The target is an arginase from Nitrospirota, or possibly one domain of that protein. The site is made mostly of loops, with a few strand residues among them.

Target sequence: MAIIFSIGVSADRTDRRQILPFESELRGYFRGLSSLKGILPTGLTDLDPYGDTRFEGERLLQLEQQVEGLLSILEPLYRQERLSAELEPPRVVGLERDPAGAPCGRAGALHFLTSLKDLSRQAREKNLPLLALGD

Starting nanobody: QVKLEESGGGLVQAGGSLRLSCAASGSTFSILLMGWFRQAPGKEREFVADIFWKRGSTYYADSVKGRFTIYRDNYKNTVYLQMNSLKPEDTAVYYCNAVGSSDGERYWGQGTQVTVSS

Residues are numbered sequentially along each chain, without an antibody scheme, and every mutation is in the nanobody's binding loops, CDR1 to CDR3. The structures and the direction of each change in binding are computed predictions, unconfirmed by measurement. Each variant is built on and compared with the reference, the best design so far, and its mutations are kept only if it wins.

What happens with Leu32→Ile and Leu33→Trp in CDR1? The starting design has no reliable placement on the target, so neither leucine has known contacts. The predicted effect is negative. The variant's placement is also uncertain, leaving the loss unexplained.

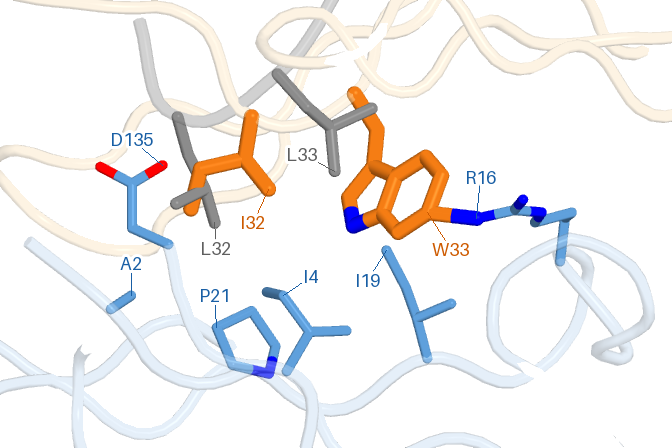
Leu33→Trp and Leu32→Ile, with old side chains gray and new ones orange, and target residues including Ile4, Ile19 and Asp135 in blue. The close-ups each come from a single predicted structure, whose polar contacts are dashed; the description keeps to bonds found in a majority of the models.

How does the nanobody fare with Arg55→Pro in CDR2 and Ser102→Asp in CDR3? It is inferior by the score. Proline restricts the backbone and the pair lowers the net charge, but no dependable model shows whether either matters.

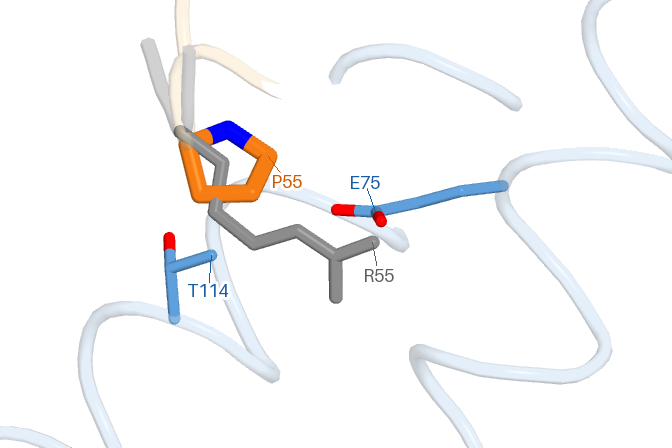
Arg55→Pro with target Glu75 and Thr114, the old binder laid onto the new pose.

What about one mutation per loop, Leu33→Tyr, Tyr59→Phe and Ser101→Arg? The predicted effect is negative, with no trustworthy contacts to say why.

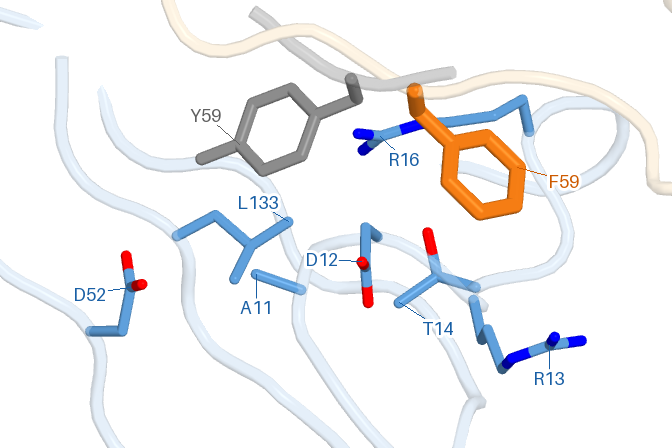
Tyr59→Phe with target Asp12, Arg13 and Arg16.

What do two arginines bring, through Leu33→Arg in CDR1 and Glu105→Arg in CDR3? This more positively charged variant is inferior by the score, and its position on the target stays unresolved.

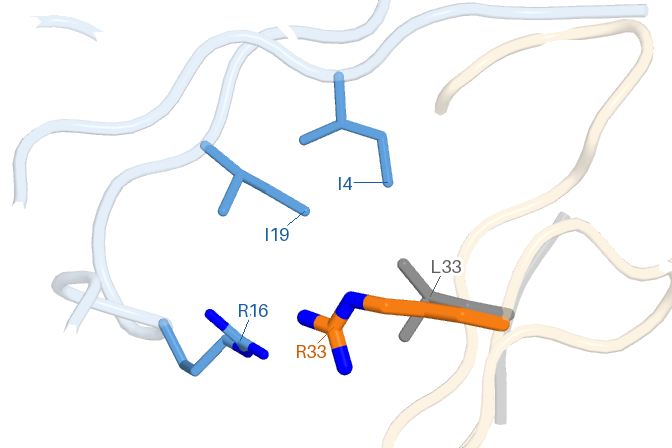
Leu33→Arg with target Ile4, Arg16 and Ile19.

How does Asp50→Pro in CDR2 combine with Ser101→Asp and Tyr107→Arg in CDR3? Their predicted effect is negative, again without an interface to interpret. The starting design remains the reference.

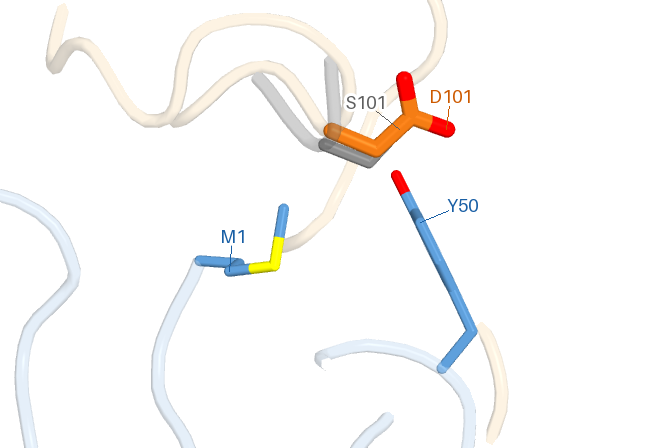
Ser101→Asp with target Met1 and Tyr50, the old binder laid onto the new pose.

What follows from Arg55→Leu in CDR2 and Glu105→Tyr in CDR3? The predicted effect is positive, and this variant becomes the reference, now with a credible pose. Leu55 rests against target Met1, Tyr50 and Asp135, and its backbone hydrogen-bonds to that aspartate, the target's last residue. Tyr105 lies against target Arg97. Aromatic rings pair well with arginine's flat charged group, which may help, though neither mutation can be credited alone.

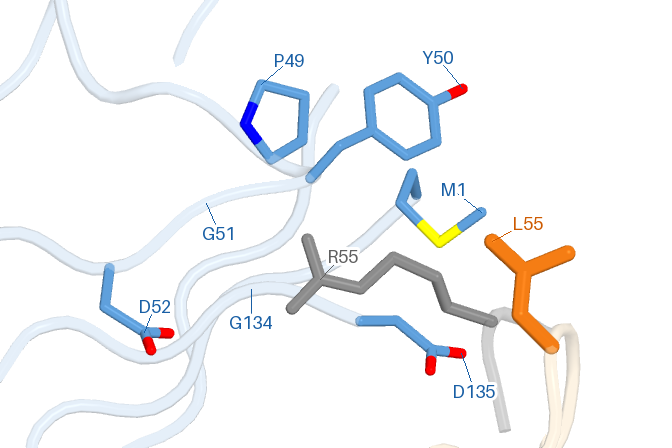
Arg55→Leu with target Met1, Tyr50 and Asp135.

What do Phe52→Arg in CDR2 and Ser101→Pro and Tyr107→Asn in CDR3 do? Phe52 sits against target Ile4, Gly134 and Asp135, Ser101 grazes target Pro21 and Glu23, and Tyr107 leans on and hydrogen-bonds to target Arg97. The variant is far inferior by the score and cannot be placed reliably. Removing two aromatic rings from the interface is a plausible cause.

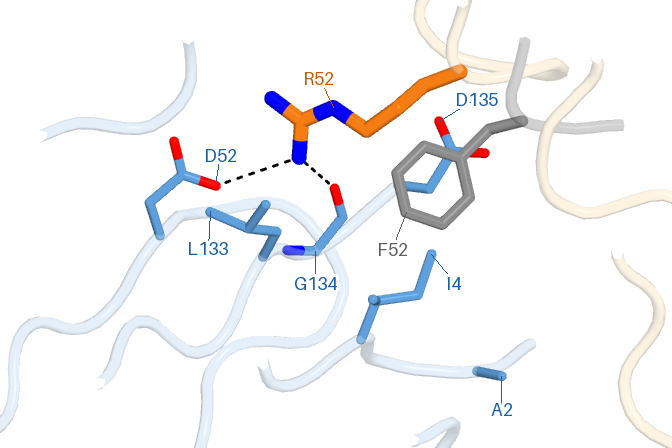
Phe52→Arg with target Ile4, Gly134 and Asp135.

How do Leu55→Ile and Tyr105→Trp compare with the reference? The leucine touches target Met1, Tyr50 and Asp135, and the tyrosine touches target Arg97. The predicted effect is strongly negative, and the pose becomes uncertain. Both mutations preserve broad chemical character, so shape may matter at one or both positions.

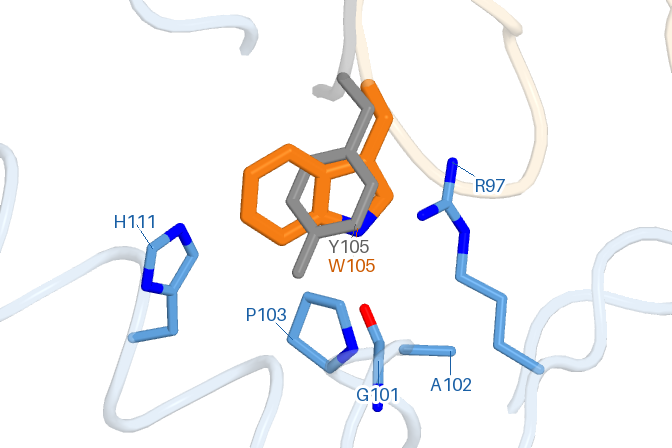
Tyr105→Trp with target Arg97 and Pro103, the variant laid onto the earlier pose.

What about Leu55→Tyr with Gly104→Glu in CDR3? Leu55 has those same partners, while Gly104 brushes target Pro21. By the score this is far inferior, with no clear placement. Added bulk or the loss of glycine's flexibility could be responsible.

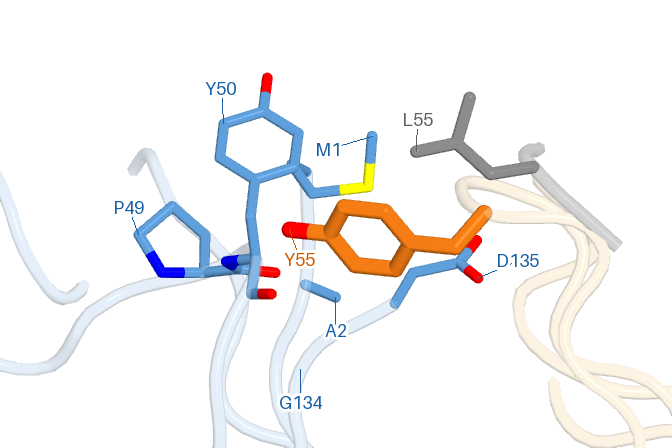
Leu55→Tyr with target Met1, Tyr50 and Asp135, overlaid on the earlier pose.

What comes of Tyr59→Arg in CDR2 and Gly100→Pro in CDR3? Tyr59 contacts target Asp12 and Arg16, and Gly100 only just reaches target Pro21. The predicted effect is sharply negative, leaving no dependable pose. The new arginine might repel target Arg16, or proline might distort CDR3.

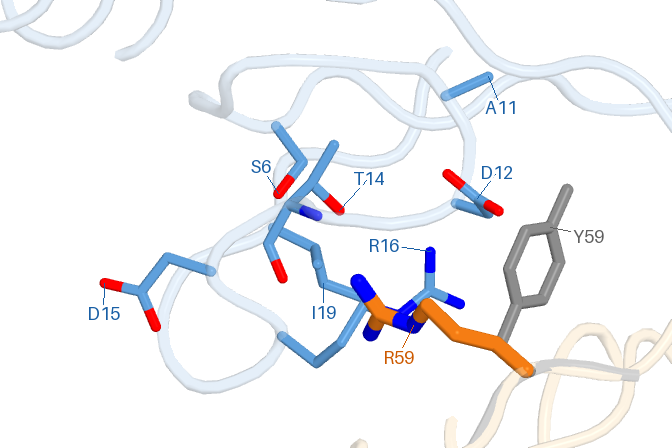
Tyr59→Arg with target Asp12 and Arg16, overlaid on the earlier pose.

How does the design respond to Phe29→Leu in CDR1 and Asp50→Tyr in CDR2? Phe29 touches target Leu95, and Asp50 forms a salt bridge with target Arg16. The result is far inferior by the score, and its placement is doubtful. Tyrosine cannot supply that bridge's negative charge, a likely cost, although the smaller residue at 29 may contribute.

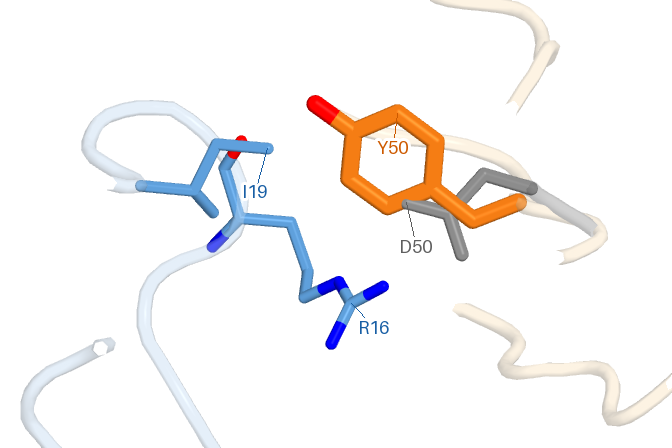
Asp50→Tyr with target Arg16 and Ile19, overlaid on the earlier pose.

What if Asp50→Trp, Leu55→Ile and Ser101→Ala come together? On the target, the old residues respectively pair with Arg16, meet Met1, Tyr50 and Asp135, and skim Pro21 and Glu23. A large negative effect is predicted, with no settled pose. Losing the salt bridge is again a suspect, but so is isoleucine's branching near the backbone.

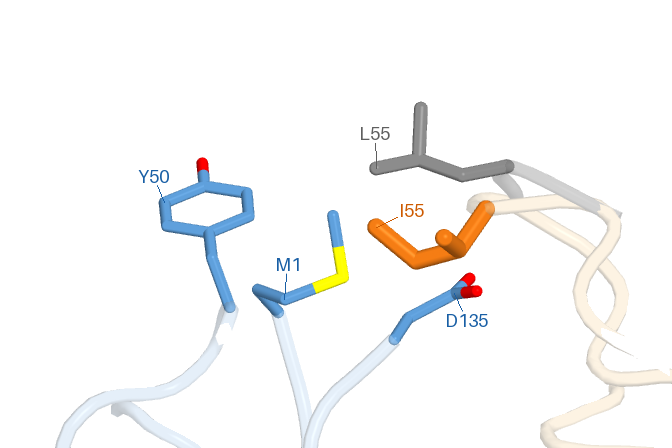
Leu55→Ile with target Met1, Tyr50 and Asp135, overlaid on the earlier pose.

How does CDR2 take Lys54→Arg, Ser57→Asp and Tyr59→Leu? Lys54 touches target Met1, Ser57 hydrogen-bonds to target Asp135, and Tyr59 rests on target Asp12 and Arg16. This variant is far inferior by the score and has no reliable interface. Placing an aspartate beside target Asp135 may set like charges against each other.

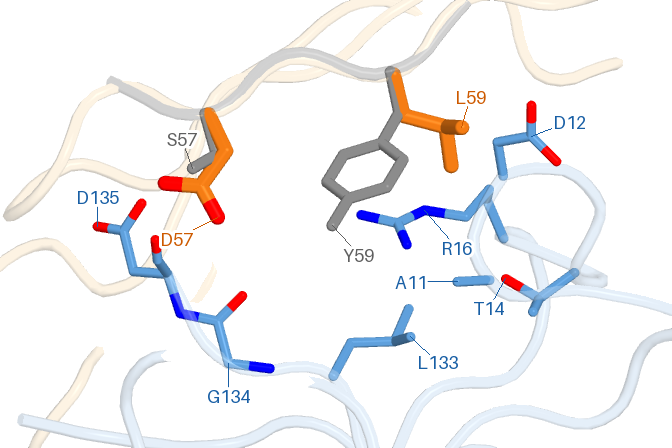
Tyr59→Leu and Ser57→Asp with target Asp12, Arg16 and Asp135, overlaid on the earlier pose.

What do Ser102→Arg and Tyr107→Ile do in CDR3? Ser102 contacts target Val92, and Tyr107 hydrogen-bonds to target Arg97. The predicted effect is positive, so both enter the reference. Arg102 reaches target Leu95 as well as Val92, while Ile107 makes no lasting contact. Arginine's longer reach may outweigh the lost tyrosine interaction.

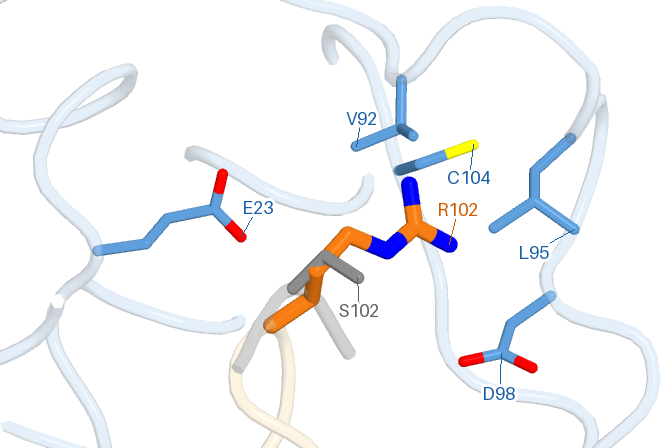
Ser102→Arg with target Val92 and Leu95.

What happens with Lys54→Arg, Leu55→Lys and Tyr59→Ala? In this reference, Lys54 grazes target Met1 and Asp135, Leu55 contacts target Tyr50 and Asp135, and Tyr59 touches target Asp12 and Arg16. The variant is superior by the score, and all three carry forward.

The pose shifts. Lys55 forms a salt bridge with target Asp52 and hydrogen-bonds to the backbone of target Gly134. Arg54 settles against target Met1 and Asp135, and Ala59 still touches target Asp12. Binder Phe37 and Asp50 gain packing against target Arg16, while Ser57 loses hydrogen bonds to target Asp135. Positive charge probably suits this acidic patch, though the mutations are not tested separately.

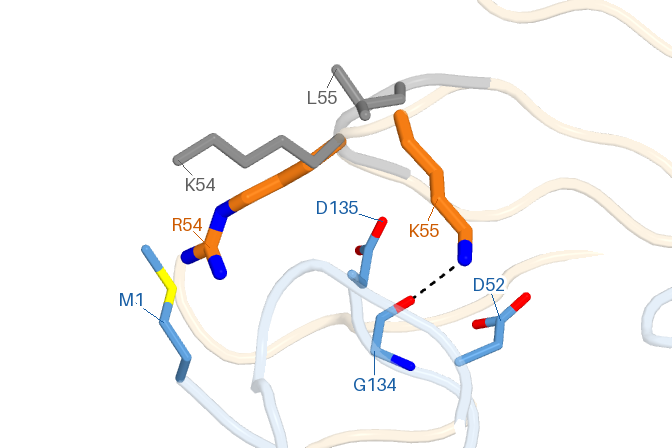
Leu55→Lys and Lys54→Arg with target Met1, Asp52, Gly134 and Asp135, the old binder laid onto the new pose.

What about Leu33→Lys, Phe52→Ile and Tyr105→Asn? Leu33 and Phe52 both touch target Ile4, Phe52 also meets target Leu133 and Asp135, and Tyr105 hydrogen-bonds to the backbone of target Gly94. The predicted effect is strongly negative, and the placement turns uncertain. A charge beside a hydrophobic patch, or the loss of two rings, could explain it.

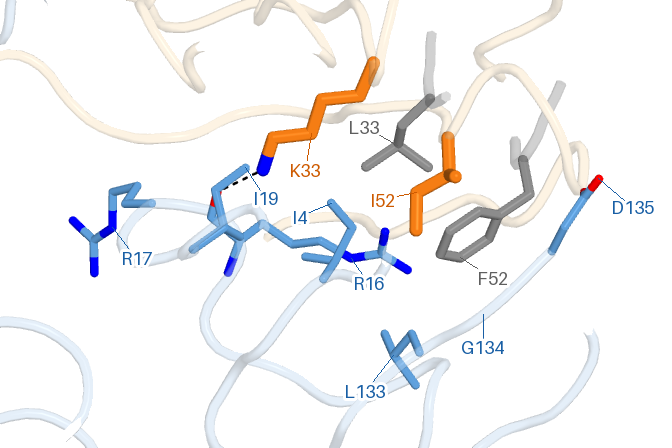
Phe52→Ile and Leu33→Lys with target Ile4, Leu133 and Asp135.

How do Asp103→Ser and the reversal Ile107→Tyr fare in CDR3? Asp103 lightly touches target Glu23, Val93 and Gly94, while Ile107 has no steady partner. The pair is superior by the score and joins the reference. Tyr107 now hydrogen-bonds to target Glu96 and lies against target Pro99, and Ser101 gains a backbone hydrogen bond with target Ala2. Ser103 makes only glancing contacts, but removing a negative charge near target Glu23 and Glu96 may help alongside the restored ring.

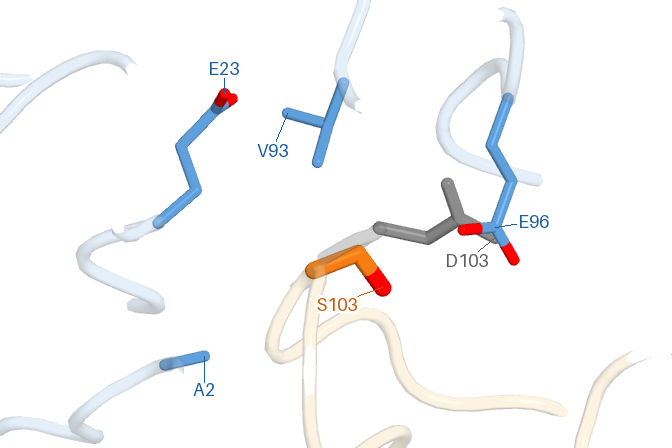
Asp103→Ser with target Glu23 and Glu96, the old binder laid onto the new pose.

What results from Ile31→Asn and Leu33→Gln in CDR1, plus Tyr107→Asn? Ile31 has no persistent contact, Leu33 brushes target Ile4 and Arg16, and Tyr107 engages target Glu96 and Pro99. The predicted effect is heavily negative, with no trustworthy pose. An earlier variant improves without Tyr107, so asparagine there, or the more polar CDR1, may matter beyond the lost ring.

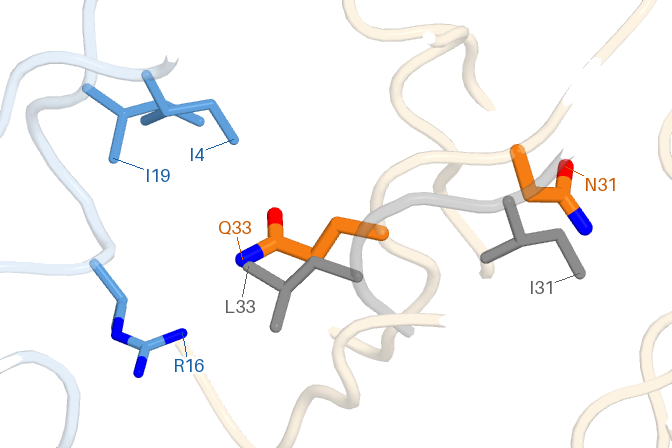
Leu33→Gln and Ile31→Asn with target Ile4, Arg16 and Ile19.

The best design overall carries Lys54→Arg, Arg55→Lys, Tyr59→Ala, Ser102→Arg, Asp103→Ser and Glu105→Tyr. It is far superior to the start by the score, and its interface is predicted with confidence.

Final sequence: QVKLEESGGGLVQAGGSLRLSCAASGSTFSILLMGWFRQAPGKEREFVADIFWRKGSTAYADSVKGRFTIYRDNYKNTVYLQMNSLKPEDTAVYYCNAVGSRSGYRYWGQGTQVTVSS

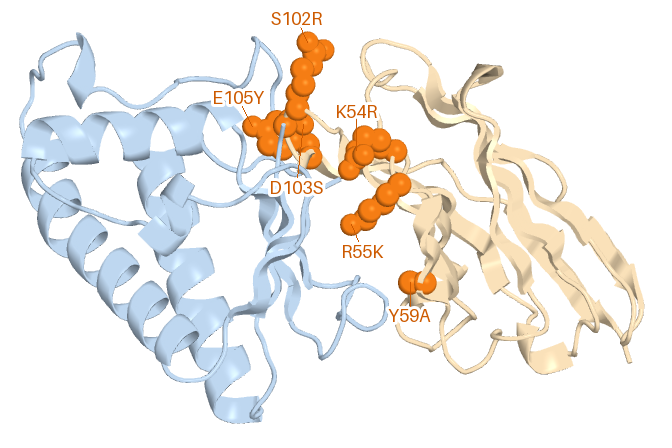
The final complex, with the target pale blue, the binder pale orange and side chains that differ from the start as orange spheres.

The predictions favor a binder that matches this target's charges patch by patch. Basic side chains at binder positions 54 and 55 suit the acidic region around target Asp52 and Asp135. Acidic ones meet the target's arginines: Asp50 pairs with target Arg16, and framework Glu44 and Asp62 with target Arg17 and Arg13.

They also favor aromatic packing, with Phe52 on target Leu133, framework Phe37 and Phe47 on target Arg16, and Tyr105 and Tyr107 along the target loop from Glu96 to Pro99. Small residues serve at binder positions 59, 101 and 103.

The cautions are less certain, since every variant combines mutations. The predictions lean against replacing binder Leu33, Asp50 or Phe52, putting an acid at position 57, or introducing prolines into CDR2 or CDR3.